Scientist: The target is RNA polymerase sigma-70 factor from Sinomicrobium sp. N-1-3-6, with this sequence: MRETVSTGSEQDYFTITARSFSQLYENYWKQVFGICYHYTGDTAVAQELTQNIFESLWKRRRTLQIMGEVKKYLFKAAKLAVNEYFRNKYLHQEHLKALETVPADINDTEEKVHYDQLTEEIEQLLARMPEKTQEIYNLKYEQGAPQKEIAKSMDISEKAVEYHLHKATRFLRLHLVDFR

The starting minibinder is: MSDEEQERLIRELARQRGVELDEDDVELIRSMARRLARKEGVEVNPETVIRAFRIIYNILFRREERRARRRR

Predicted starting complex, target first:
């Protein structure tokens, strides 16, 4: 079984194995959670959506074809999961009461504390960035503005917007991904 | 910790939670345990296996188990 191979020549797709899944999870779960939390504002919902994404990835590993960068697949999956959550929320409002109550079969206080701490860390790290970088990050990821519109509103080039987003993402990655 | 010891612990943890694991699930948990151990600069030990099990259990089994139990 071939693990991660990306050549861009033939079938350029990513293969999910125990090893690649473990690596994907470690590398990206915080960012997937961050996207889900950004849109829902609810730690428990964001945790559930994040877990569903990775569960689906593992369960469908033998039939799933991920073309291109797996990071982009995961981020798209996060946005789709958020959209589906809100669609279901509005279609089945009587079920909203049950979903607002976190399932308590297993009260995993350690895991809940972990996600709450991550959310707080993201907010604290964002506050430490230069003001322009913070504003561009918020427009992109909190408000969903396209880079072209961010560039126009900030009176800078699209390349400058990309530069700021890269710096913000790299800063978050360096300080959130604690390999200790 | 040997591979057999890791698998034995993993299956015991699963039994305690009422979950059956296939061989791919066991290998996934072992792979996660190796990553956690490497991140901490230690060899795989019971603590890393237990943490790996918890991570994978919450991803794959906690939600599915609840759905199966609630219906029907």
């Amino acid at each position: 079984m071939r693990e991660t191979v990306s050549t861009g020549s033939e079938q350029d797709y990513f293969t999910i194995t125990a090893r690649s899944f473990s690596q994907l999870y470690e590398n990206y779960w915080k960012q997937v959670f961050g996207i889900c939390y950004h849109y829902t504002g609810d730690t428990a919902v964001a945790q559930e959506l994040t877990q569903n994404i990775f569960e689906s990835l593992w369960k469908r590993r033998r039939t799933l074809q991920i073309m291109g960068e797996v990071k982009k697949y995961l981020f798209k999956a996060a946005k789709l999961a958020v959209n589906e959550y809100f669609r279901n929320k509005y279609l089945h409002q009587e079920h909203l009461k049950a979903l607002e109550t976190v399932p308590a079969d297993i009260n995993d206080t350690e895991e809940k504390v972990h996600y709450d701490q991550l959310t707080e860390e993201i907010e604290q790290l964002l506050a430490r960035m230069p003001e322009k970088t913070q504003e561009i990050y918020n427009l992109k990821y909190e408000q969903g503005a396209p880079q072209k519109e961010i560039a126009k509103s900030m009176d800078i080039s699209e390349k400058a917007v990309e530069y700021h987003l890269h710096k913000a993402t790299r800063f978050l990655r360096l300080h959130l991904v604690d390999f200790r | 910790m040997s591979d057999e010891e890791q698998e034995r612990l993993i299956r015991e943890l699963a039994r305690q939670r009422g979950v059956e694991l296939d061989e791919d699930d066991v290998e996934l948990i072992r792979s996660m345990a190796r990553r956690l151990a490497r991140k901490e600069g230690v060899e795989v030990n019971p603590e890393t296996v237990i943490r790996a099990f918890r991570i994978i259990y919450n991803i794959l089994f906690r939600r599915e188990e609840r759905r199966a139990r609630r219906r029907r």

Colleague: All structures and binding changes here are computed, not measured, and come from a model's assessment of each variant's interface.

Scientist: Take D to S at position 24, R to H at 35 and K to S at 39, all in the binder's second helix. Does predicted binding drop?

Colleague: The starting design has no reliable placement on the target, so the old residues have no known partners. Yes, predicted binding drops. This variant loses three charges and also fails to settle, leaving no contacts to explain the result. The start remains the reference.

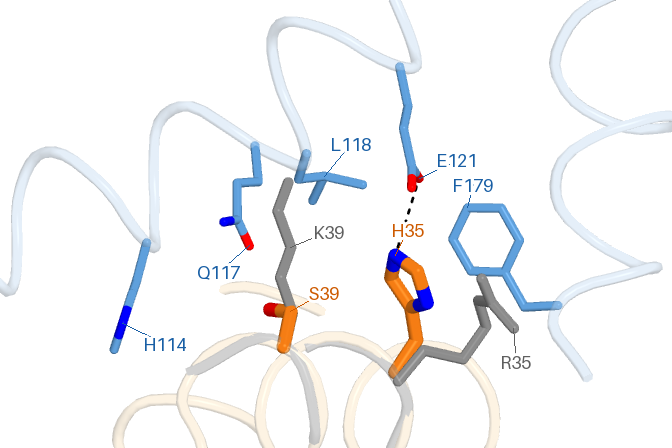
Binder edits R to H at 35 and K to S at 39, overlaid near target H114, Q117, L118, E121 and F179, with old side chains gray, new ones orange and target residues blue. Dashes in these pictures mark polar contacts in a single prediction; the text follows the consensus of the predictions, so the two can differ.

Scientist: Do E to Y at position 27, in the second helix, and L to V at 60, in the third, improve predicted binding, or are they a liability?

Colleague: Together they're a predicted liability. Neither design docks convincingly. Valine suits helices less than leucine, which might contribute.

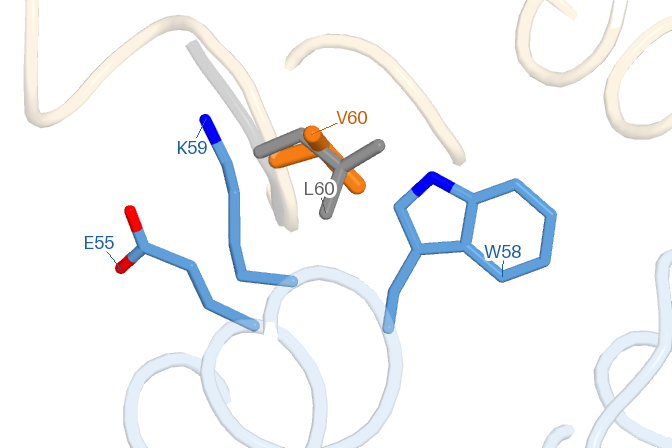
Binder edit L to V at 60, with target E55, W58 and K59.

Scientist: Following N to T at position 58 and R to Y at 70, both in the third helix, how does the binder compare?

Colleague: It's predicted to bind worse than the reference. Its placement remains uncertain, so I can't trace that to a contact.

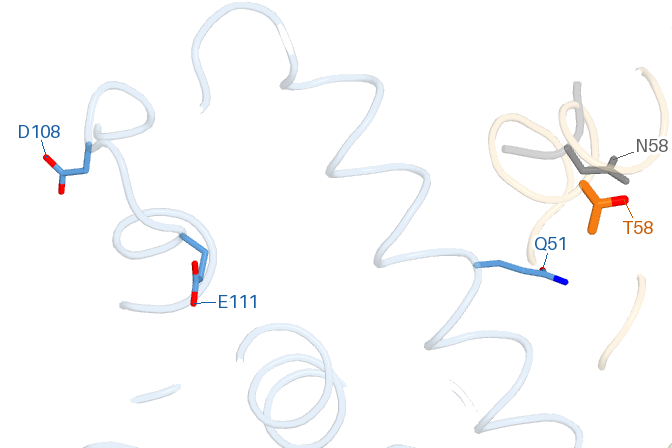
Binder edit N to T at 58, with target Q51, D108 and E111.

Scientist: Does a variant with I to L at position 55 and E to D at 64, in that same helix, outperform the reference?

Colleague: No, it's predicted to underperform. Both edits keep the chemistry while altering shape or reach, and neither anchors the binder.

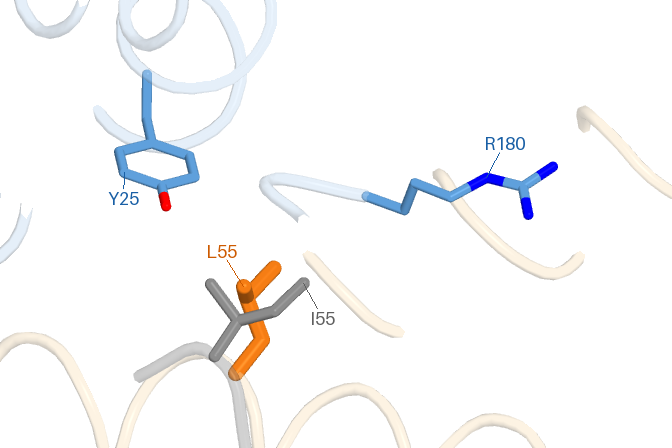
Binder edit I to L at 55, with target Y25 and R180.

Scientist: Would you expect S to D at position 31, in the second helix, and N to F at 58 to loosen the hold?

Colleague: Yes, the modelled hold loosens. Adding a charge and an aromatic ring yields no dependable docking, and the cause is unclear.

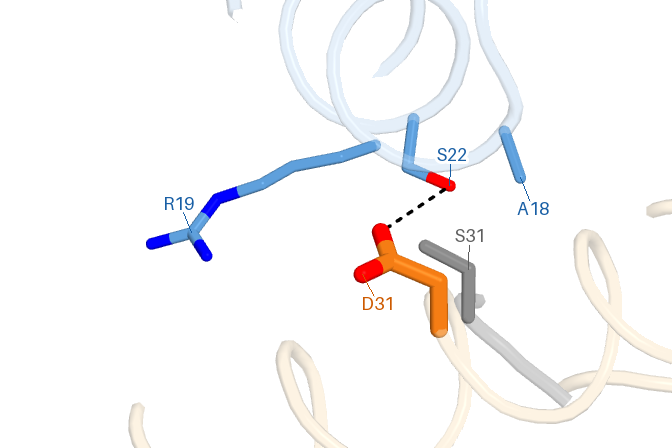
Binder edit S to D at 31, with target A18, R19 and S22.

Scientist: Are D to N at position 24 and E to S at 64 likely to strengthen binding?

Colleague: No, they're predicted to weaken it. Both remove negative charge, but without a trustworthy complex I can't say whether that matters.

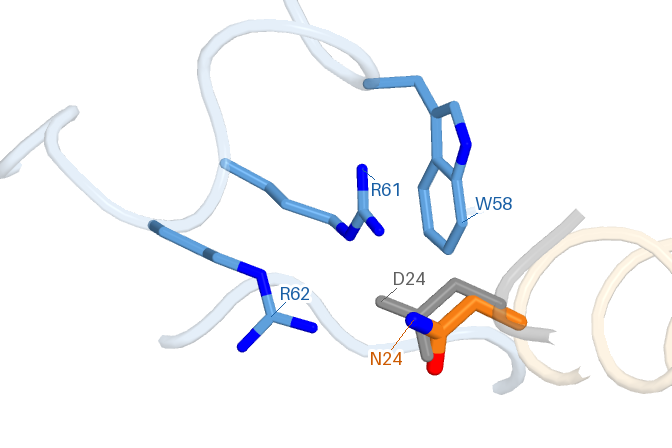
Binder edit D to N at 24, with target W58, R61 and R62.

Scientist: Judge two charge reversals in the third helix, R to E at position 54 and E to R at 64. Does predicted binding fall?

Colleague: Yes, it falls in the model. The binder still finds no definite site to explain why, and the start stays the reference.

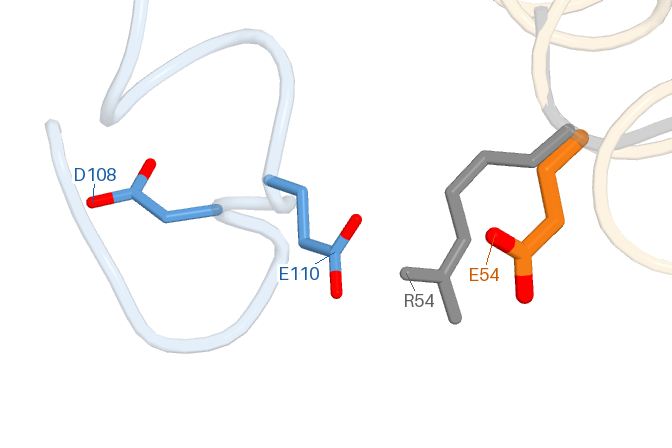
Binder edit R to E at 54, with target D108 and E110.

Scientist: Do S to P at position 2, in the opening loop, and R to E at 38, in the second helix, help or hurt?

Colleague: They improve predicted binding, and this becomes the reference. The binder now has a discernible placement, though neither new residue touches the target consistently. Less positive charge on an arginine-rich helix may help, but the contacts don't establish that.

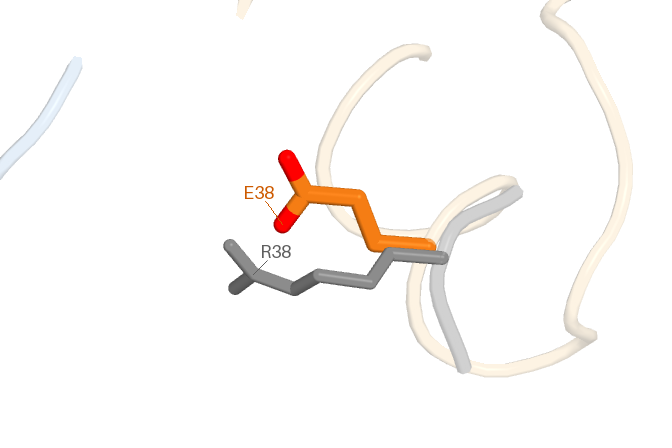
Binder edit R to E at 38, with no target residue near enough to draw.

Scientist: Consider R to V at position 35 and R to K at 62. Binder R35 rests against target Q23 and E26, while R62 has no lasting partner. How does this compare?

Colleague: It's predicted to bind far better, and becomes the reference. The binder shifts, and V35 lies against target S22, Q23 and E26, while K62 stays unengaged. Binder L36 now meets target E26, and binder E38 forms a salt bridge with target R19. In exchange, binder S31 loses hydrogen bonds to target S22 and the A18 backbone, and binder M32 leaves E26. A compact valine may let the helices fit more closely, though the two edits aren't separated.

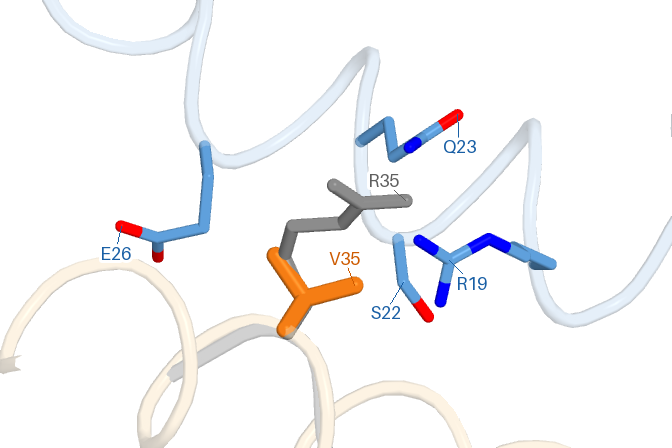
Binder edit R to V at 35, overlaid with target R19, S22, Q23 and E26.

Scientist: What about E to W at position 38 and I to N at 56? Binder E38 pairs with target R19, and I56 grazes target F21. Does this outperform the reference?

Colleague: No, it's predicted to underperform badly, and reliable docking disappears. Tryptophan can't replace the charge pairing, and asparagine puts a polar group at a hydrophobic position that may support the binder's fold. Either could be responsible.

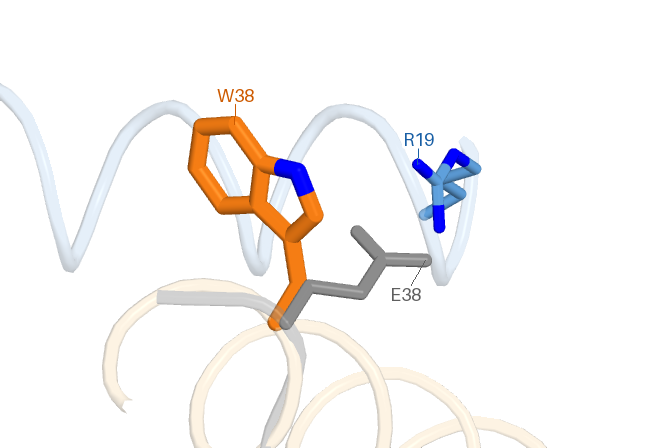
Binder edit E to W at 38, overlaid with target R19.

Scientist: Take R to Q at position 54, R to A at 69 and R to Q at 72. Binder R54 leans on target F179; the others, near the binder's end, have no regular contact. Would you expect a looser hold?

Colleague: No, the predicted hold tightens, and all three edits carry forward. The binder repositions, with Q54 against target Q143, while A69 and Q72 stay unengaged. A shorter, neutral side chain may fit better there, or shedding positive charge may help overall.

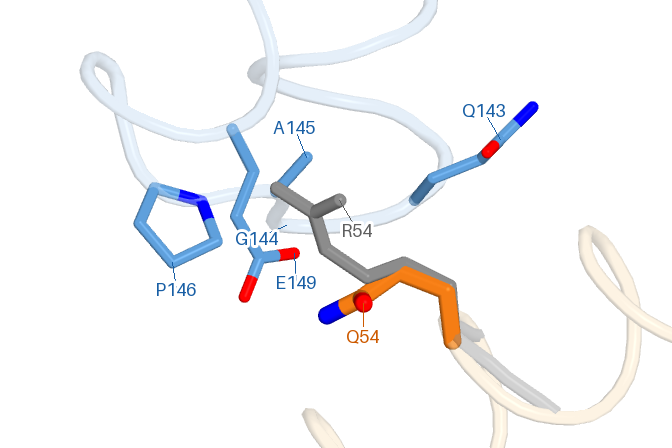
Binder edit R to Q at 54, overlaid with target Q143, G144, A145, P146 and E149.

Scientist: Are I to K at position 59 and R to K at 63 likely to strengthen binding? Binder I59 nestles against target F21, Y25, F54 and E55, and binder R63 makes a salt bridge with that E55.

Colleague: No, they're predicted to weaken it greatly, and the binder loses its defined placement. Pushing a charged lysine into an aromatic patch is the likelier cause. Lysine at 63 keeps the charge, but may miss arginine's reach and hydrogen bonding.

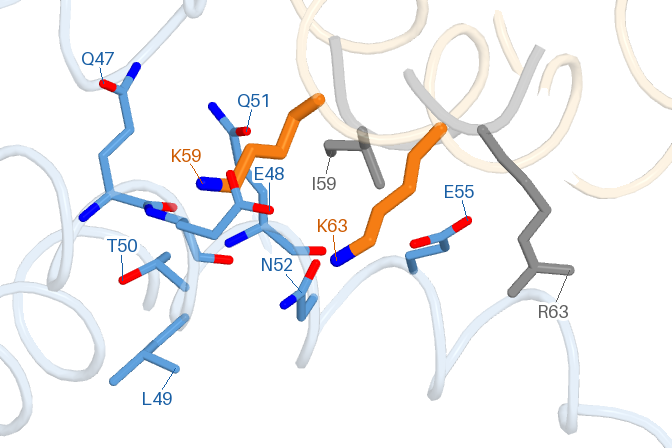
Binder edits I to K at 59 and R to K at 63, overlaid with target Q51, N52 and E55.

Scientist: Judge D to S at position 25, in the second helix, with R to A at 70. Neither old residue stays in touch with the target. Does predicted binding drop?

Colleague: No, it holds about steady in the model, so the reference stays. Neither new residue engages the target. The binder shifts and its S31 gains hydrogen bonds to the backbone of target A18 and R19, apparently without net benefit.

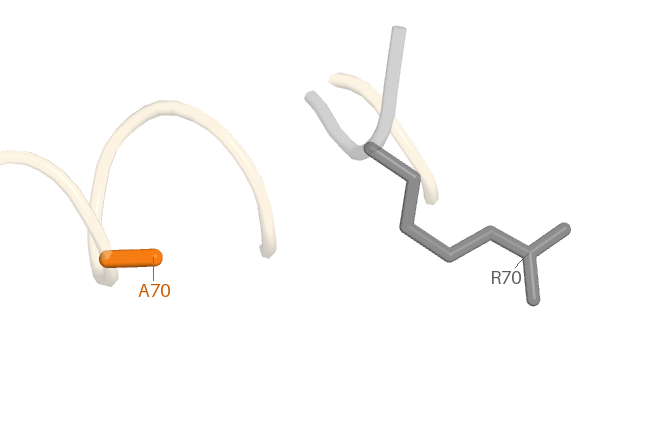
Binder edit R to A at 70, overlaid, with no target residue near enough to draw.

Scientist: Are V to P at position 35 and L to I at 36 an improvement or a liability? Binder V35 touches target S22, Q23 and E26, and L36 touches E26.

Colleague: They're a large predicted liability. Binder P35 keeps target S22 and E26 but loses Q23, I36 keeps E26, and binder M32 picks up target F21. Such modest contact changes hardly explain it. Proline lacks the backbone NH that a helix needs, so I suspect strain, with branched isoleucine possibly adding to it.

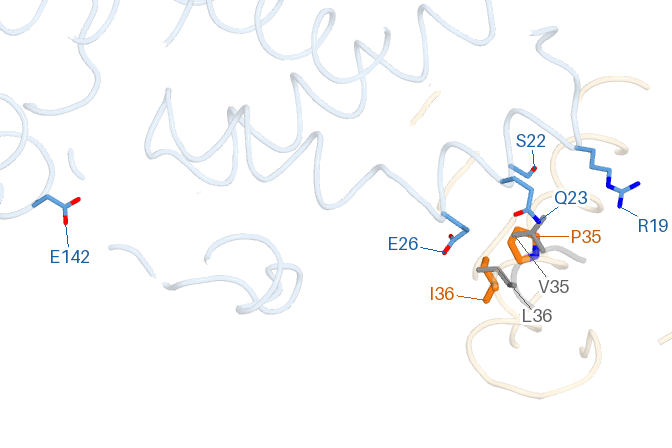
Binder edits V to P at 35 and L to I at 36, with target R19, S22, Q23, E26 and E142.

Scientist: Following S to A at position 31 and I to R at 50, how does the binder compare? Its S31 sits against target A18, and I50, in the third helix, has no persistent contact.

Colleague: It's predicted to bind better, and both edits are kept. Binder A31 still meets target A18, and R50 stays off the interface. Alanine favors helices and suits a small nonpolar neighbor, though the edit at 50 could also contribute.

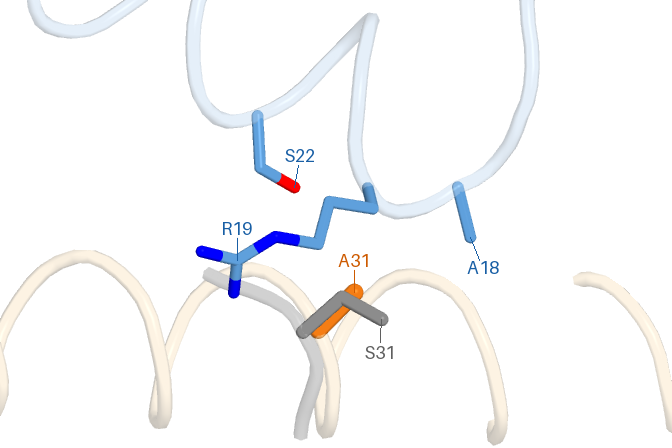
Binder edit S to A at 31, with target A18, R19 and S22.

Scientist: Which design is best overall?

Colleague: That one, with a confidently modelled interface and far better predicted binding than the start: MPDEEQERLIRELARQRGVELDEDDVELIRAMARVLAEKEGVEVNPETVRRAFQIIYNILFKREERRAARRQ

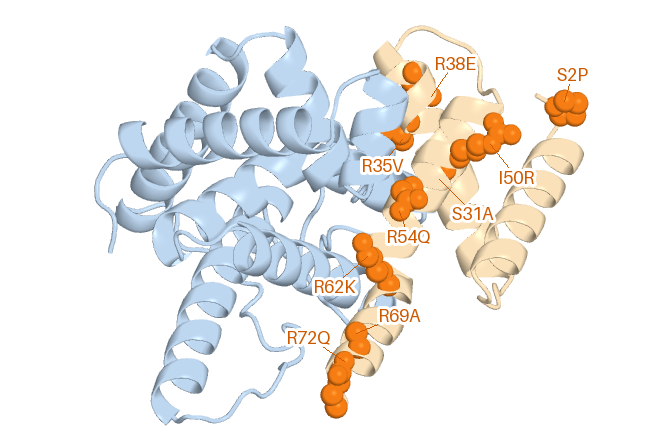
The final complex, with the target pale blue, the binder pale orange and side chains that differ from the start as orange spheres.

Scientist: So what does this target want from a binder?

Colleague: The predictions favor two helices presenting a hydrophobic center with polar edges. Binder L28, I55, I59 and L60 together cover target F21, Y25, F54 and W58. Along the second helix, small A31 meets target A18, M32 lies on target S22 and Y25, and compact V35 and L36 reach target E26.

Around that, they favor complementary charges: binder D24 with target R61, binder E38 with target R19, and binder R63 with target E55. Binder K39 hydrogen-bonds to target N27, and binder R63 to target N52. Binder R51, Q54 and N58 gather at target Q143, with N58 bonding to its backbone. Binder R34 remains close to target R19, a possible repulsion.

The predictions argue against charge at binder position 59, proline at 35, and losing the acid at 38 or the hydrophobic residue at 56. Since every variant combines edits, each of these single-position preferences is an inference.